Changes to an antibody Fv against a Clostridium conserved domain protein

The target was a conserved domain protein from Clostridium, or possibly one domain of it: MNKLKEILDTKKMSVYQLAKKADVGQATAHELVHGTREPMVSTAKKIASVLDCSIEEIFFEEEKKK

The starting Fv, numbered sequentially along each chain, was: VH: QVQLVQSGAEVKKPGSSVKVSCKASGGTLNNYDINWVRQAPGQGLEWMGGIDFEYGRTNYAQKFQGRVTITADKSTSTAYMELSSLRSEDTAVYYCARTGDYEKQPSLWLDVWGQGTTVTVSS VL: QSVLTQPPSASGTPGQRVTISCSGSSSNIGYFGANWYQQLPGTAPKLLIYDNNRRPSGVPDRFSGSKSGTSASLAISGLQSEDEADYYCAAVDLPQFQWVFGGGIKLTVL

Structure prediction before any mutation:
């Protein structure tokens, strides 16, 4: 599962706004937030740029804290 | 304060095309989507498609895919809808409507509507 | 068949409360909520209720909306003769992110 929803909540940005700012289709953005689609690299780069996060921070499972 | 002003009524023959304009007055459309909704006589509202005005990304209802083309001209704050291969059942009032400003609040509603453009298709 | 289902008509008398229903699914009303549009005879539709229960500036508070699961309701209290119009529910539908409308309800004020 990705952290896209959590990051959007922290930044007070809706999925709708993310799609607009990243120039990504609305259907794609909503599917990515729900984890029902894996992003293409190009899509992941656009989203990461808008959120000022790395692709890894958004789309990869974080390591458990010790 | 913002108004959407559409082009005038059109009478068309079957097989031809129509292009309807939708111009913003009193503002710009840069942070909005423009959607096209039609209404045949005595019928309900039917969404045809829309465009992200700033980025040009379009979304078309499957029923109209291949026949409808929606475009935007940022310099004039005008959206266009072109419907080709017209049939008598395309006789309808065609509305444009915008969403809310996505930078100020996400808007999944159609807050401003044009006055409508009557297109009559007759043989 | 409309993706959103509304009864074709409703009626009431001045001063009554009328409730207008709209049935959708988890992919539309259940996910994004519902909006309502009023269309007076011979005019363009007008946004009446957005985000389930919010009123735009200028819409009287006798118009109210609600959502329960995948269904939405529009209530009109203190019914007036000028409320005679067609009422449409609408939502965005997934996965295509496309607008869907109910078939519309003709409200008659007797």

All structures and binding outcomes here came from computed models of the complex, not from measurements.

The first mutant changed VL Phe97 to Thr in CDR-L3, where the ring had rested against target Tyr16, Gln26 and His30. With this change, the complex was predicted to form less readily than with the starting design, which remained the running best. No reliable binding arrangement emerged. Threonine was probably too short to span the surface the ring had covered.

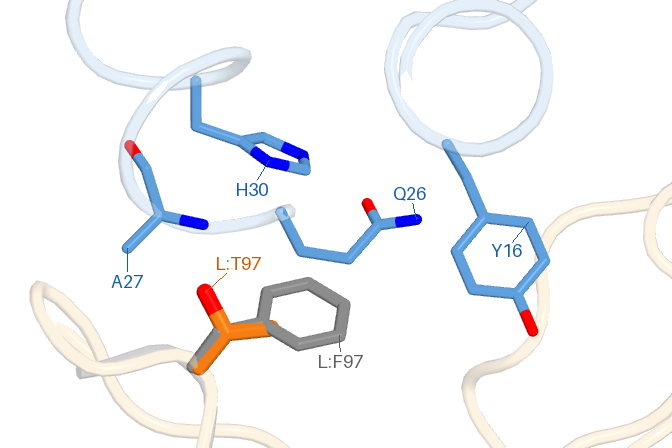
VL Phe97 to Thr, overlaid on the earlier pose, with the old side chain gray, the new one orange, and target Tyr16, Gln26, Ala27 and His30 blue. Only one of the repeated predictions is pictured each time, with dashes for its possible hydrogen bonds; the text follows the consensus of the predictions, so the two can differ.

The second mutant changed VH Asp101 to Glu and VH Pro106 to Asp, both in CDR-H3. Asp101 had made no consistent contact, while Pro106 had leaned on target Gln17. Binding was expected to strengthen, and this became the running best. In a shifted pose, VH Glu101 hydrogen-bonded to target Ser14 and Gln17 and lay against Tyr16 and Gln17, while VH Asp106 met target Val15. VH Asp33 gained hydrogen bonds and packing with target Tyr16, though VH Tyr55 and Tyr102 lost contacts. Glutamate's extra reach may have helped, but neither change was tested alone.

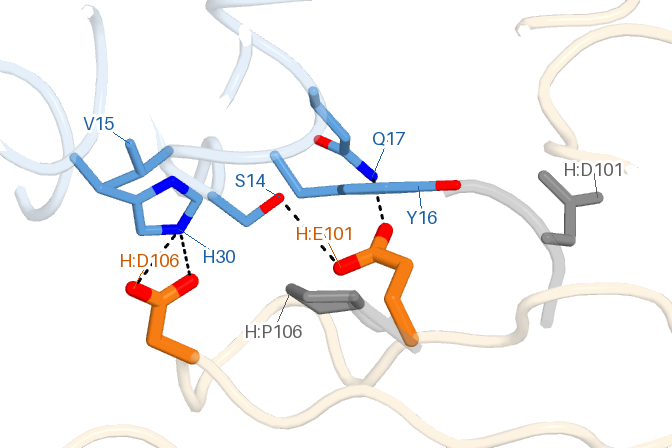
VH Asp101 to Glu and Pro106 to Asp near target Ser14, Val15, Tyr16 and Gln17, with the old binder overlaid on the new pose.

Next came VH Arg57 to Tyr in CDR-H2. The arginine had formed a salt bridge with target Asp23, hydrogen-bonded to its backbone and touched Val24 and Gly25. All told, the mutant was predicted to bind far more weakly and was dropped. It could not be placed with confidence, plausibly because a neutral ring could not replace the charge pair.

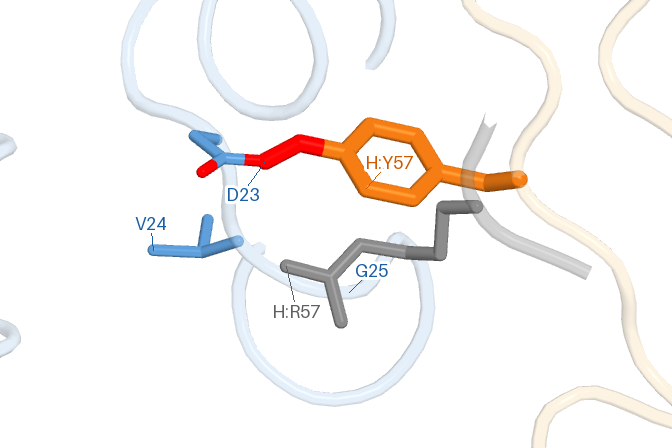
VH Arg57 to Tyr beside target Asp23, Val24 and Gly25.

The fourth mutant combined VH Asp52 to Trp with VH Arg57 to Asn. The old residues had formed salt bridges with target Lys20 and Asp23, respectively. The computed binding call was a large loss, so neither was kept. The pose was uncertain. Removing both charge pairs was a likely cause, although tryptophan's bulk could also have contributed.

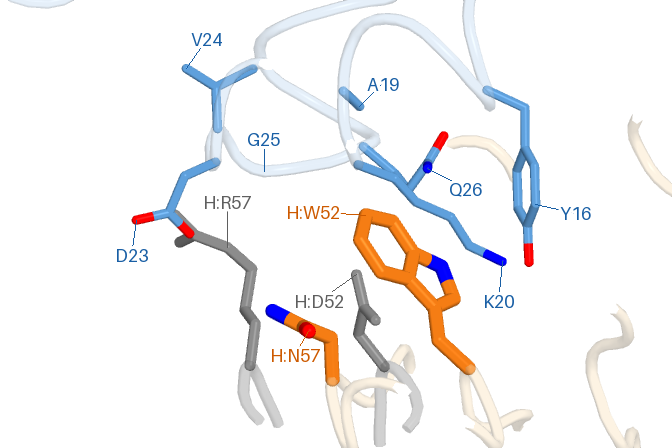
VH Asp52 to Trp and Arg57 to Asn, with the target surface around Lys20 and Asp23.

The fifth mutant paired VH Leu108 to Ile in CDR-H3 with VL Phe97 to Tyr. The leucine had touched target Tyr16, and the phenylalanine Tyr16, Gln26, Ala27 and His30. The prediction was a poorer binder than the running best, which stayed in place. VH Ile108 still met target Tyr16, whereas VL Tyr97 kept only the other partners, and VH Tyr55 regained target Asp23. The added hydroxyl may have displaced the ring, but this pair could not settle which change was responsible.

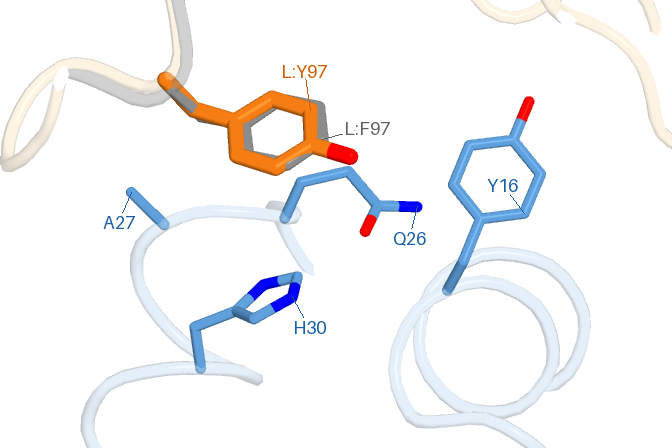
VL Phe97 to Tyr beside target Tyr16, Gln26, Ala27 and His30.

VH Asp33 to Trp replaced a CDR-H1 residue that had packed against and hydrogen-bonded to target Tyr16 while forming a salt bridge with Lys20. Set against the running best, its modelled binding was far inferior, and it was discarded. No dependable pose was found. A bulky, uncharged indole probably could not reproduce that compact polar network.

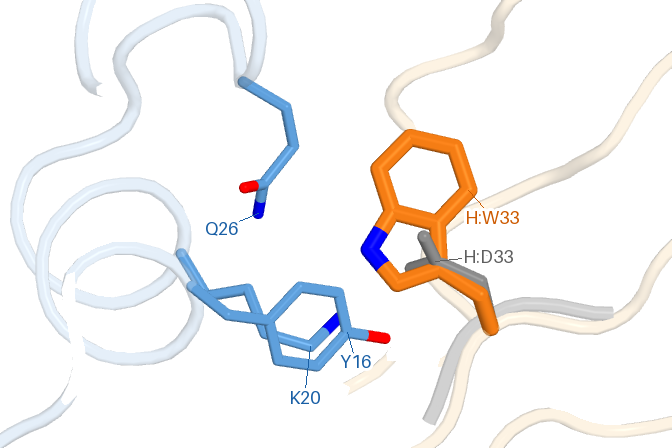
VH Asp33 to Trp, overlaid on the earlier pose, with target Tyr16, Lys20 and Gln26.

VH Asp106 to Thr altered the residue lying against target Val15. The complex was predicted to form less readily, so aspartate stayed. The new contacts could not be assigned, and the old one did not explain the result, since threonine would ordinarily suit a valine neighbor.

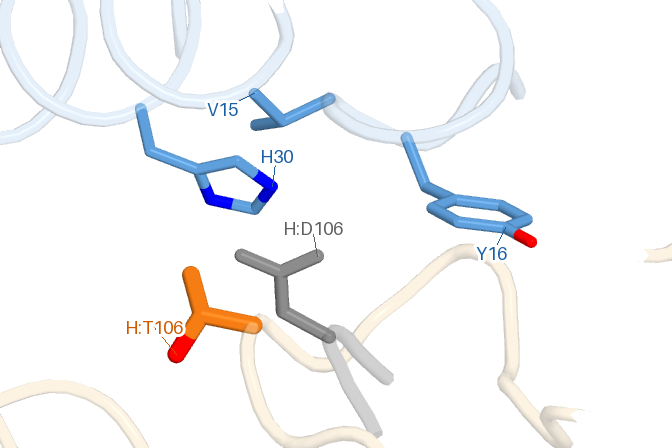
VH Asp106 to Thr near target Val15, Tyr16 and His30.

The eighth mutant joined VH Thr99 to Tyr in CDR-H3 with VL Phe32 to Gly in CDR-L1. These residues had contacted target Tyr16 and His30, respectively. With both applied, binding was expected to weaken sharply, and the pair was dropped. The models gave no trustworthy arrangement. Crowding by the tyrosine, loss of the phenyl ring, or both could have been responsible.

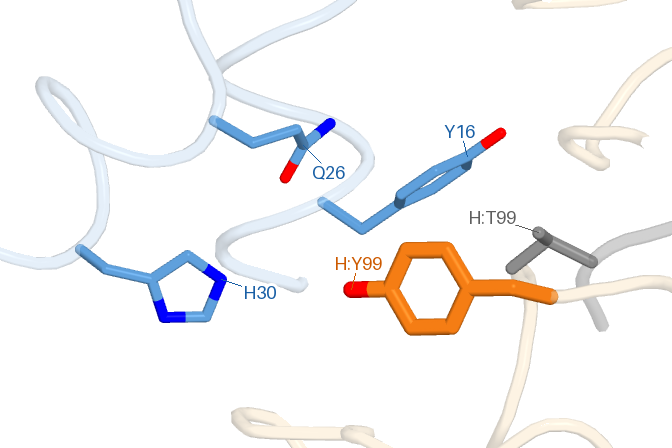
VH Thr99 to Tyr near target Tyr16, Gln26 and His30.

VL Phe32 to Gly was then tried alone, removing the ring beside target His30. Overall, this mutant was also predicted to bind far more weakly and was rejected. Again the pose was unresolved, perhaps because glycine removed packing and loosened the loop. This change sufficed for a large loss, leaving the effect of VH Tyr99 unknown.

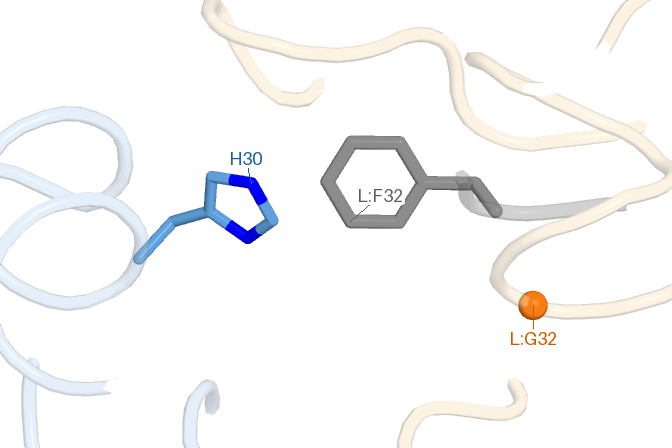
VL Phe32 to Gly beside target His30.

VL Phe97 to Leu put an aliphatic side chain where the ring had met target Tyr16, Gln26, Ala27 and His30. The predicted result was a large loss of binding, and phenylalanine was retained. No convincing pose emerged. Hydrophobicity alone seemed insufficient here, suggesting that the ring's size and flat face mattered.

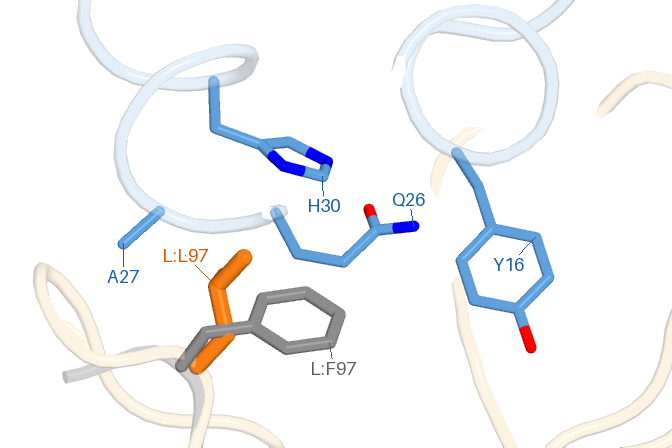
VL Phe97 to Leu, overlaid on the earlier pose, with target Tyr16, Gln26, Ala27 and His30.

VH Tyr32 to Ile changed a CDR-H1 residue that had only grazed target Tyr16 and Lys20. It was modelled as a poorer binder than the running best and was set aside. Isoleucine still brushed target Lys20, but VH Asp33 lost its backbone hydrogen bond to target Tyr16, and VL Tyr31 lost its hydrogen bond to target His34. The old ring may have helped position its neighbors despite making little contact itself.

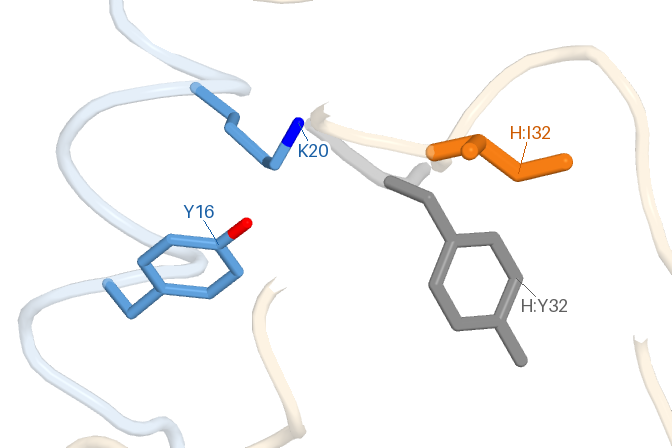
VH Tyr32 to Ile near target Tyr16 and Lys20.

VL Leu94 to Phe enlarged a CDR-L3 residue that had touched target Ala27. Compared with the running best, its predicted binding was inferior, so leucine stayed. The ring reached target Ala27, His30 and Glu31, and VH Tyr102 and Gln105 gained packing around target Ser14. However, VH Glu101 lost its hydrogen bonds to target Ser14 and Gln17 and its contact with Tyr16. The larger residue probably nudged the interface, trading well-placed polar contacts for less useful packing.

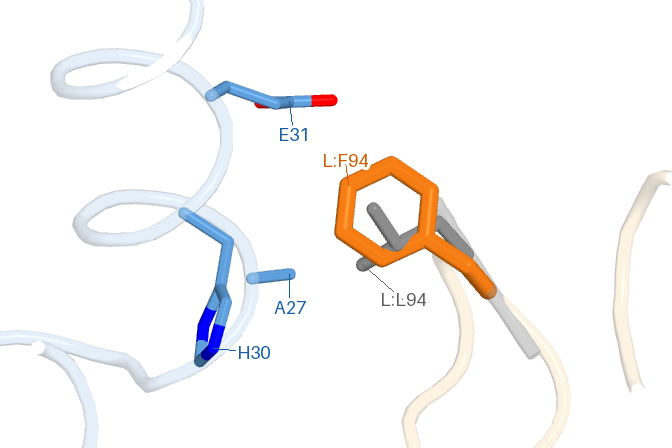
VL Leu94 to Phe beside target Ala27, His30 and Glu31.

VL Phe97 to Gln offered an amide to the patch formed by target Tyr16, Gln26, Ala27 and His30, which the ring had covered. The complex was expected to form less readily, and the change was dropped. Its geometry remained uncertain. Like threonine and leucine, glutamine lacked the aromatic face this patch appeared to prefer.

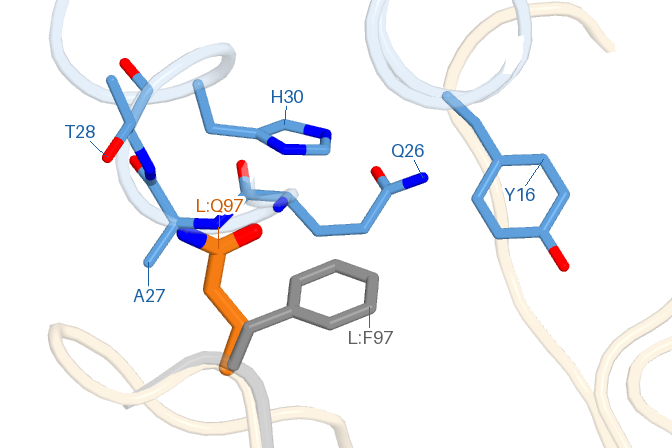
VL Phe97 to Gln, overlaid on the earlier pose, with target Tyr16, Gln26, Ala27, Thr28 and His30.

VH Glu103 to Tyr changed a CDR-H3 residue that had made only glancing contact with target Lys12. With it applied, binding was predicted to strengthen, and the mutant became the running best. The tyrosine lay across target Asp9, Lys12, Met13 and Ser14, although VH Asp106 lost its packing on target Val15. The ring probably helped by covering a helix end and loop, and removing a negative charge near target Asp9 may have contributed.

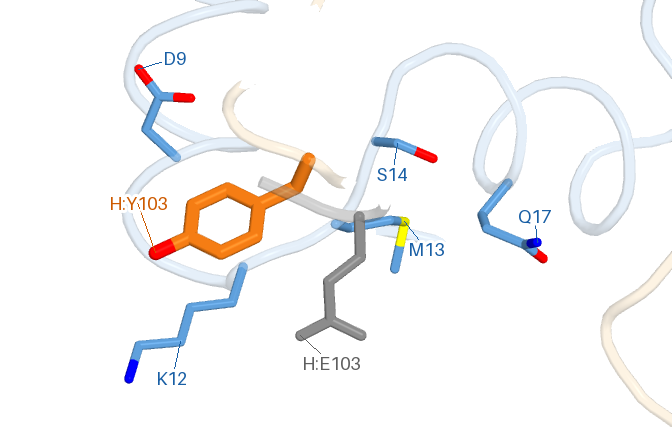
VH Glu103 to Tyr with target Asp9, Lys12, Met13, Ser14 and Gln17.

VH Leu108 to Ile was next tried alone, at its contact with target Tyr16. All told, the mutant was computed to bind more strongly and was carried forward. Isoleucine kept that contact, while VH Asp106 gained a salt bridge with target Lys5 and a backbone hydrogen bond to His30. Branching nearer the backbone may have adjusted the loop. This pointed to VL Tyr97 as the fifth mutant's problem, although the background had since changed.

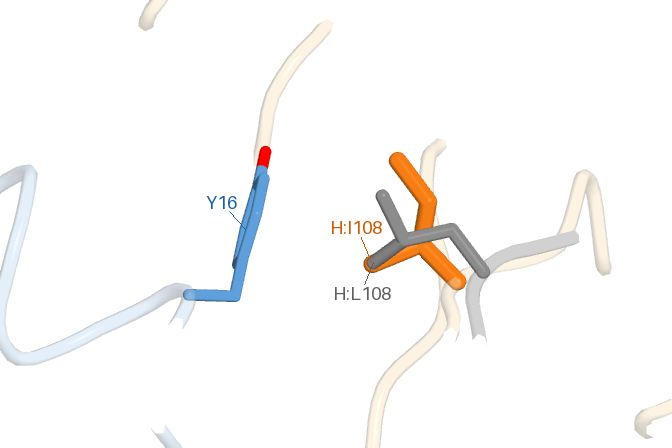
VH Leu108 to Ile beside target Tyr16.

The sixteenth mutant combined VH Thr99 to Ile with VH Ser107 to Thr. Thr99 had touched target Tyr16, while Ser107 had no regular partner. The predicted binding call was a gain, and both entered the running best. VH Ile99 stayed against target Tyr16, and VH Thr107 still made no lasting contact. VH Asp33 picked up packing on target Tyr16, and VL Tyr31 a hydrogen bond to target Thr36. Meanwhile, VH Asn31 and Asp106 lost backbone hydrogen bonds, and VH Tyr55 left target Lys21. A more hydrophobic neighbor may have suited target Tyr16, but an effect of VH Thr107 on loop shape was also possible.

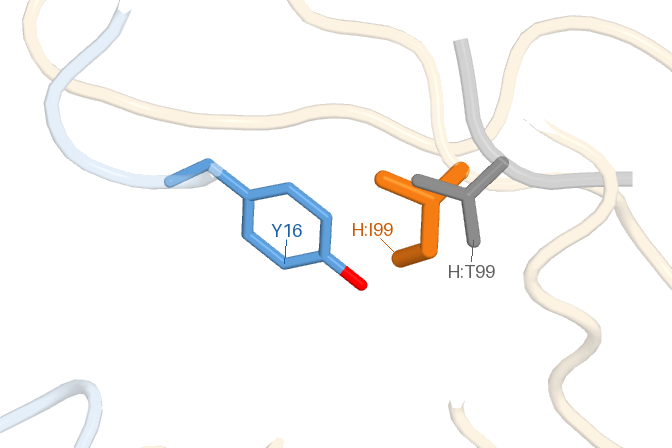
VH Thr99 to Ile beside target Tyr16.

VH Asp106 to Pro and VH Ile108 to Leu together restored two starting residues. The aspartate by then only skimmed target Lys5, Val15, His30 and His34, and the isoleucine sat against Tyr16. The prediction was a far poorer binder than the running best, so neither was kept. Proline grazed target His30 and leucine still met Tyr16. VH Tyr55 and VL Tyr31 gained packing, but VH Glu101 lost its packing on target Gln17, VH Tyr103 its backbone hydrogen bond to target Lys5, and VL Tyr31 its bond to target Thr36. A change in CDR-H3 shape seemed likely, consistent with the earlier single changes at both positions.

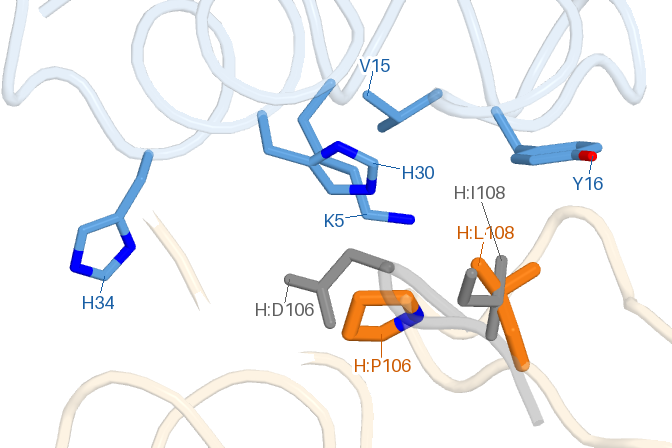
VH Asp106 to Pro and Ile108 to Leu with target Lys5, Val15, Tyr16, His30 and His34.

Another mutant paired VL Tyr31 to Ser with VL Pro95 to Val. The tyrosine had rested on target His34 and hydrogen-bonded to Thr36, while the proline had scarcely reached Ala27. Set against the running best, its modelled binding was about the same, and it was not adopted. Serine made a backbone hydrogen bond to target His30, valine had no stable contact, and VL Phe97 lost its packing on target His30. The new bond may have offset the losses.

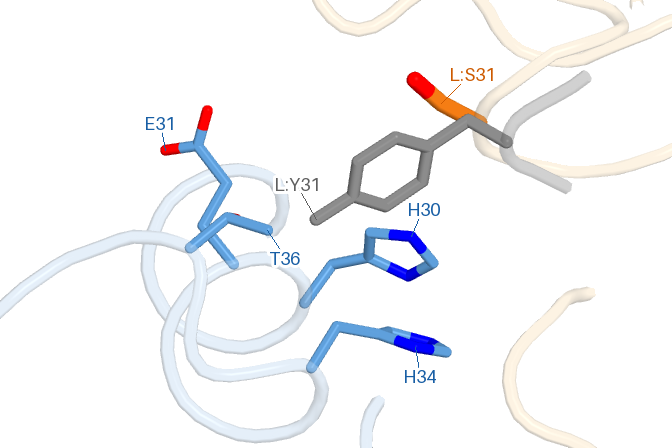
VL Tyr31 to Ser near target His30, Glu31, His34 and Thr36.

The best design overall was the sixteenth mutant: VH: QVQLVQSGAEVKKPGSSVKVSCKASGGTLNNYDINWVRQAPGQGLEWMGGIDFEYGRTNYAQKFQGRVTITADKSTSTAYMELSSLRSEDTAVYYCARIGEYYKQDTIWLDVWGQGTTVTVSS VL: QSVLTQPPSASGTPGQRVTISCSGSSSNIGYFGANWYQQLPGTAPKLLIYDNNRRPSGVPDRFSGSKSGTSASLAISGLQSEDEADYYCAAVDLPQFQWVFGGGIKLTVL

It carried VH Thr99 to Ile, Asp101 to Glu, Glu103 to Tyr, Pro106 to Asp, Ser107 to Thr and Leu108 to Ile, all in CDR-H3. Its interface was confidently modelled, and it was predicted to bind far better than the start.

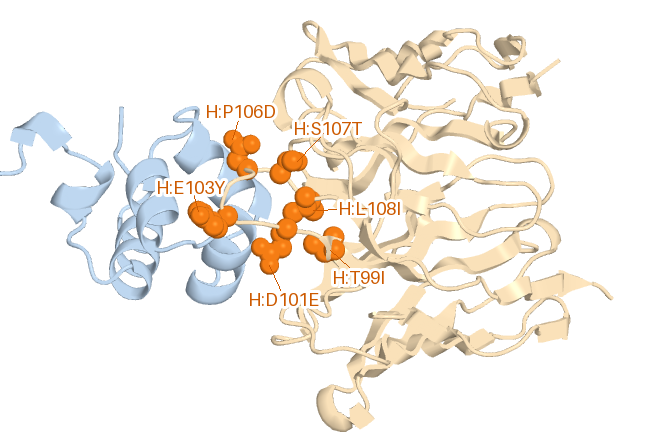
The whole final complex, with the target pale blue, the binder pale orange and the side chains that differ from the start as orange spheres.

The predictions favored a binder that surrounded target Tyr16 and matched the charges nearby. That meant acidic VH Asp33 and Asp52 facing target Lys20, basic VH Arg57 facing target Asp23, and branched hydrophobic VH Ile99 and Ile108 against target Tyr16. They also favored VH Glu101 reaching target Ser14 and Gln17, and an aromatic VH Tyr103 over target Asp9 and Lys12 to Ser14. Support for VH Asp52, Ile99 and Glu101 came from contacts and paired changes, so it was less direct. On VL, the models preferred phenylalanine at both 32 and 97 beside target His30, whereas VL Tyr31 appeared replaceable in the one pair tested.

The changes to avoid, by these predictions, were swapping the salt-bridging residues for neutral or bulky ones, removing either VL phenyl ring, and enlarging VL Leu94 to phenylalanine. VH Tyr32 and Asp106 were also best left alone despite their light contact, probably because they helped hold the other binding residues in place.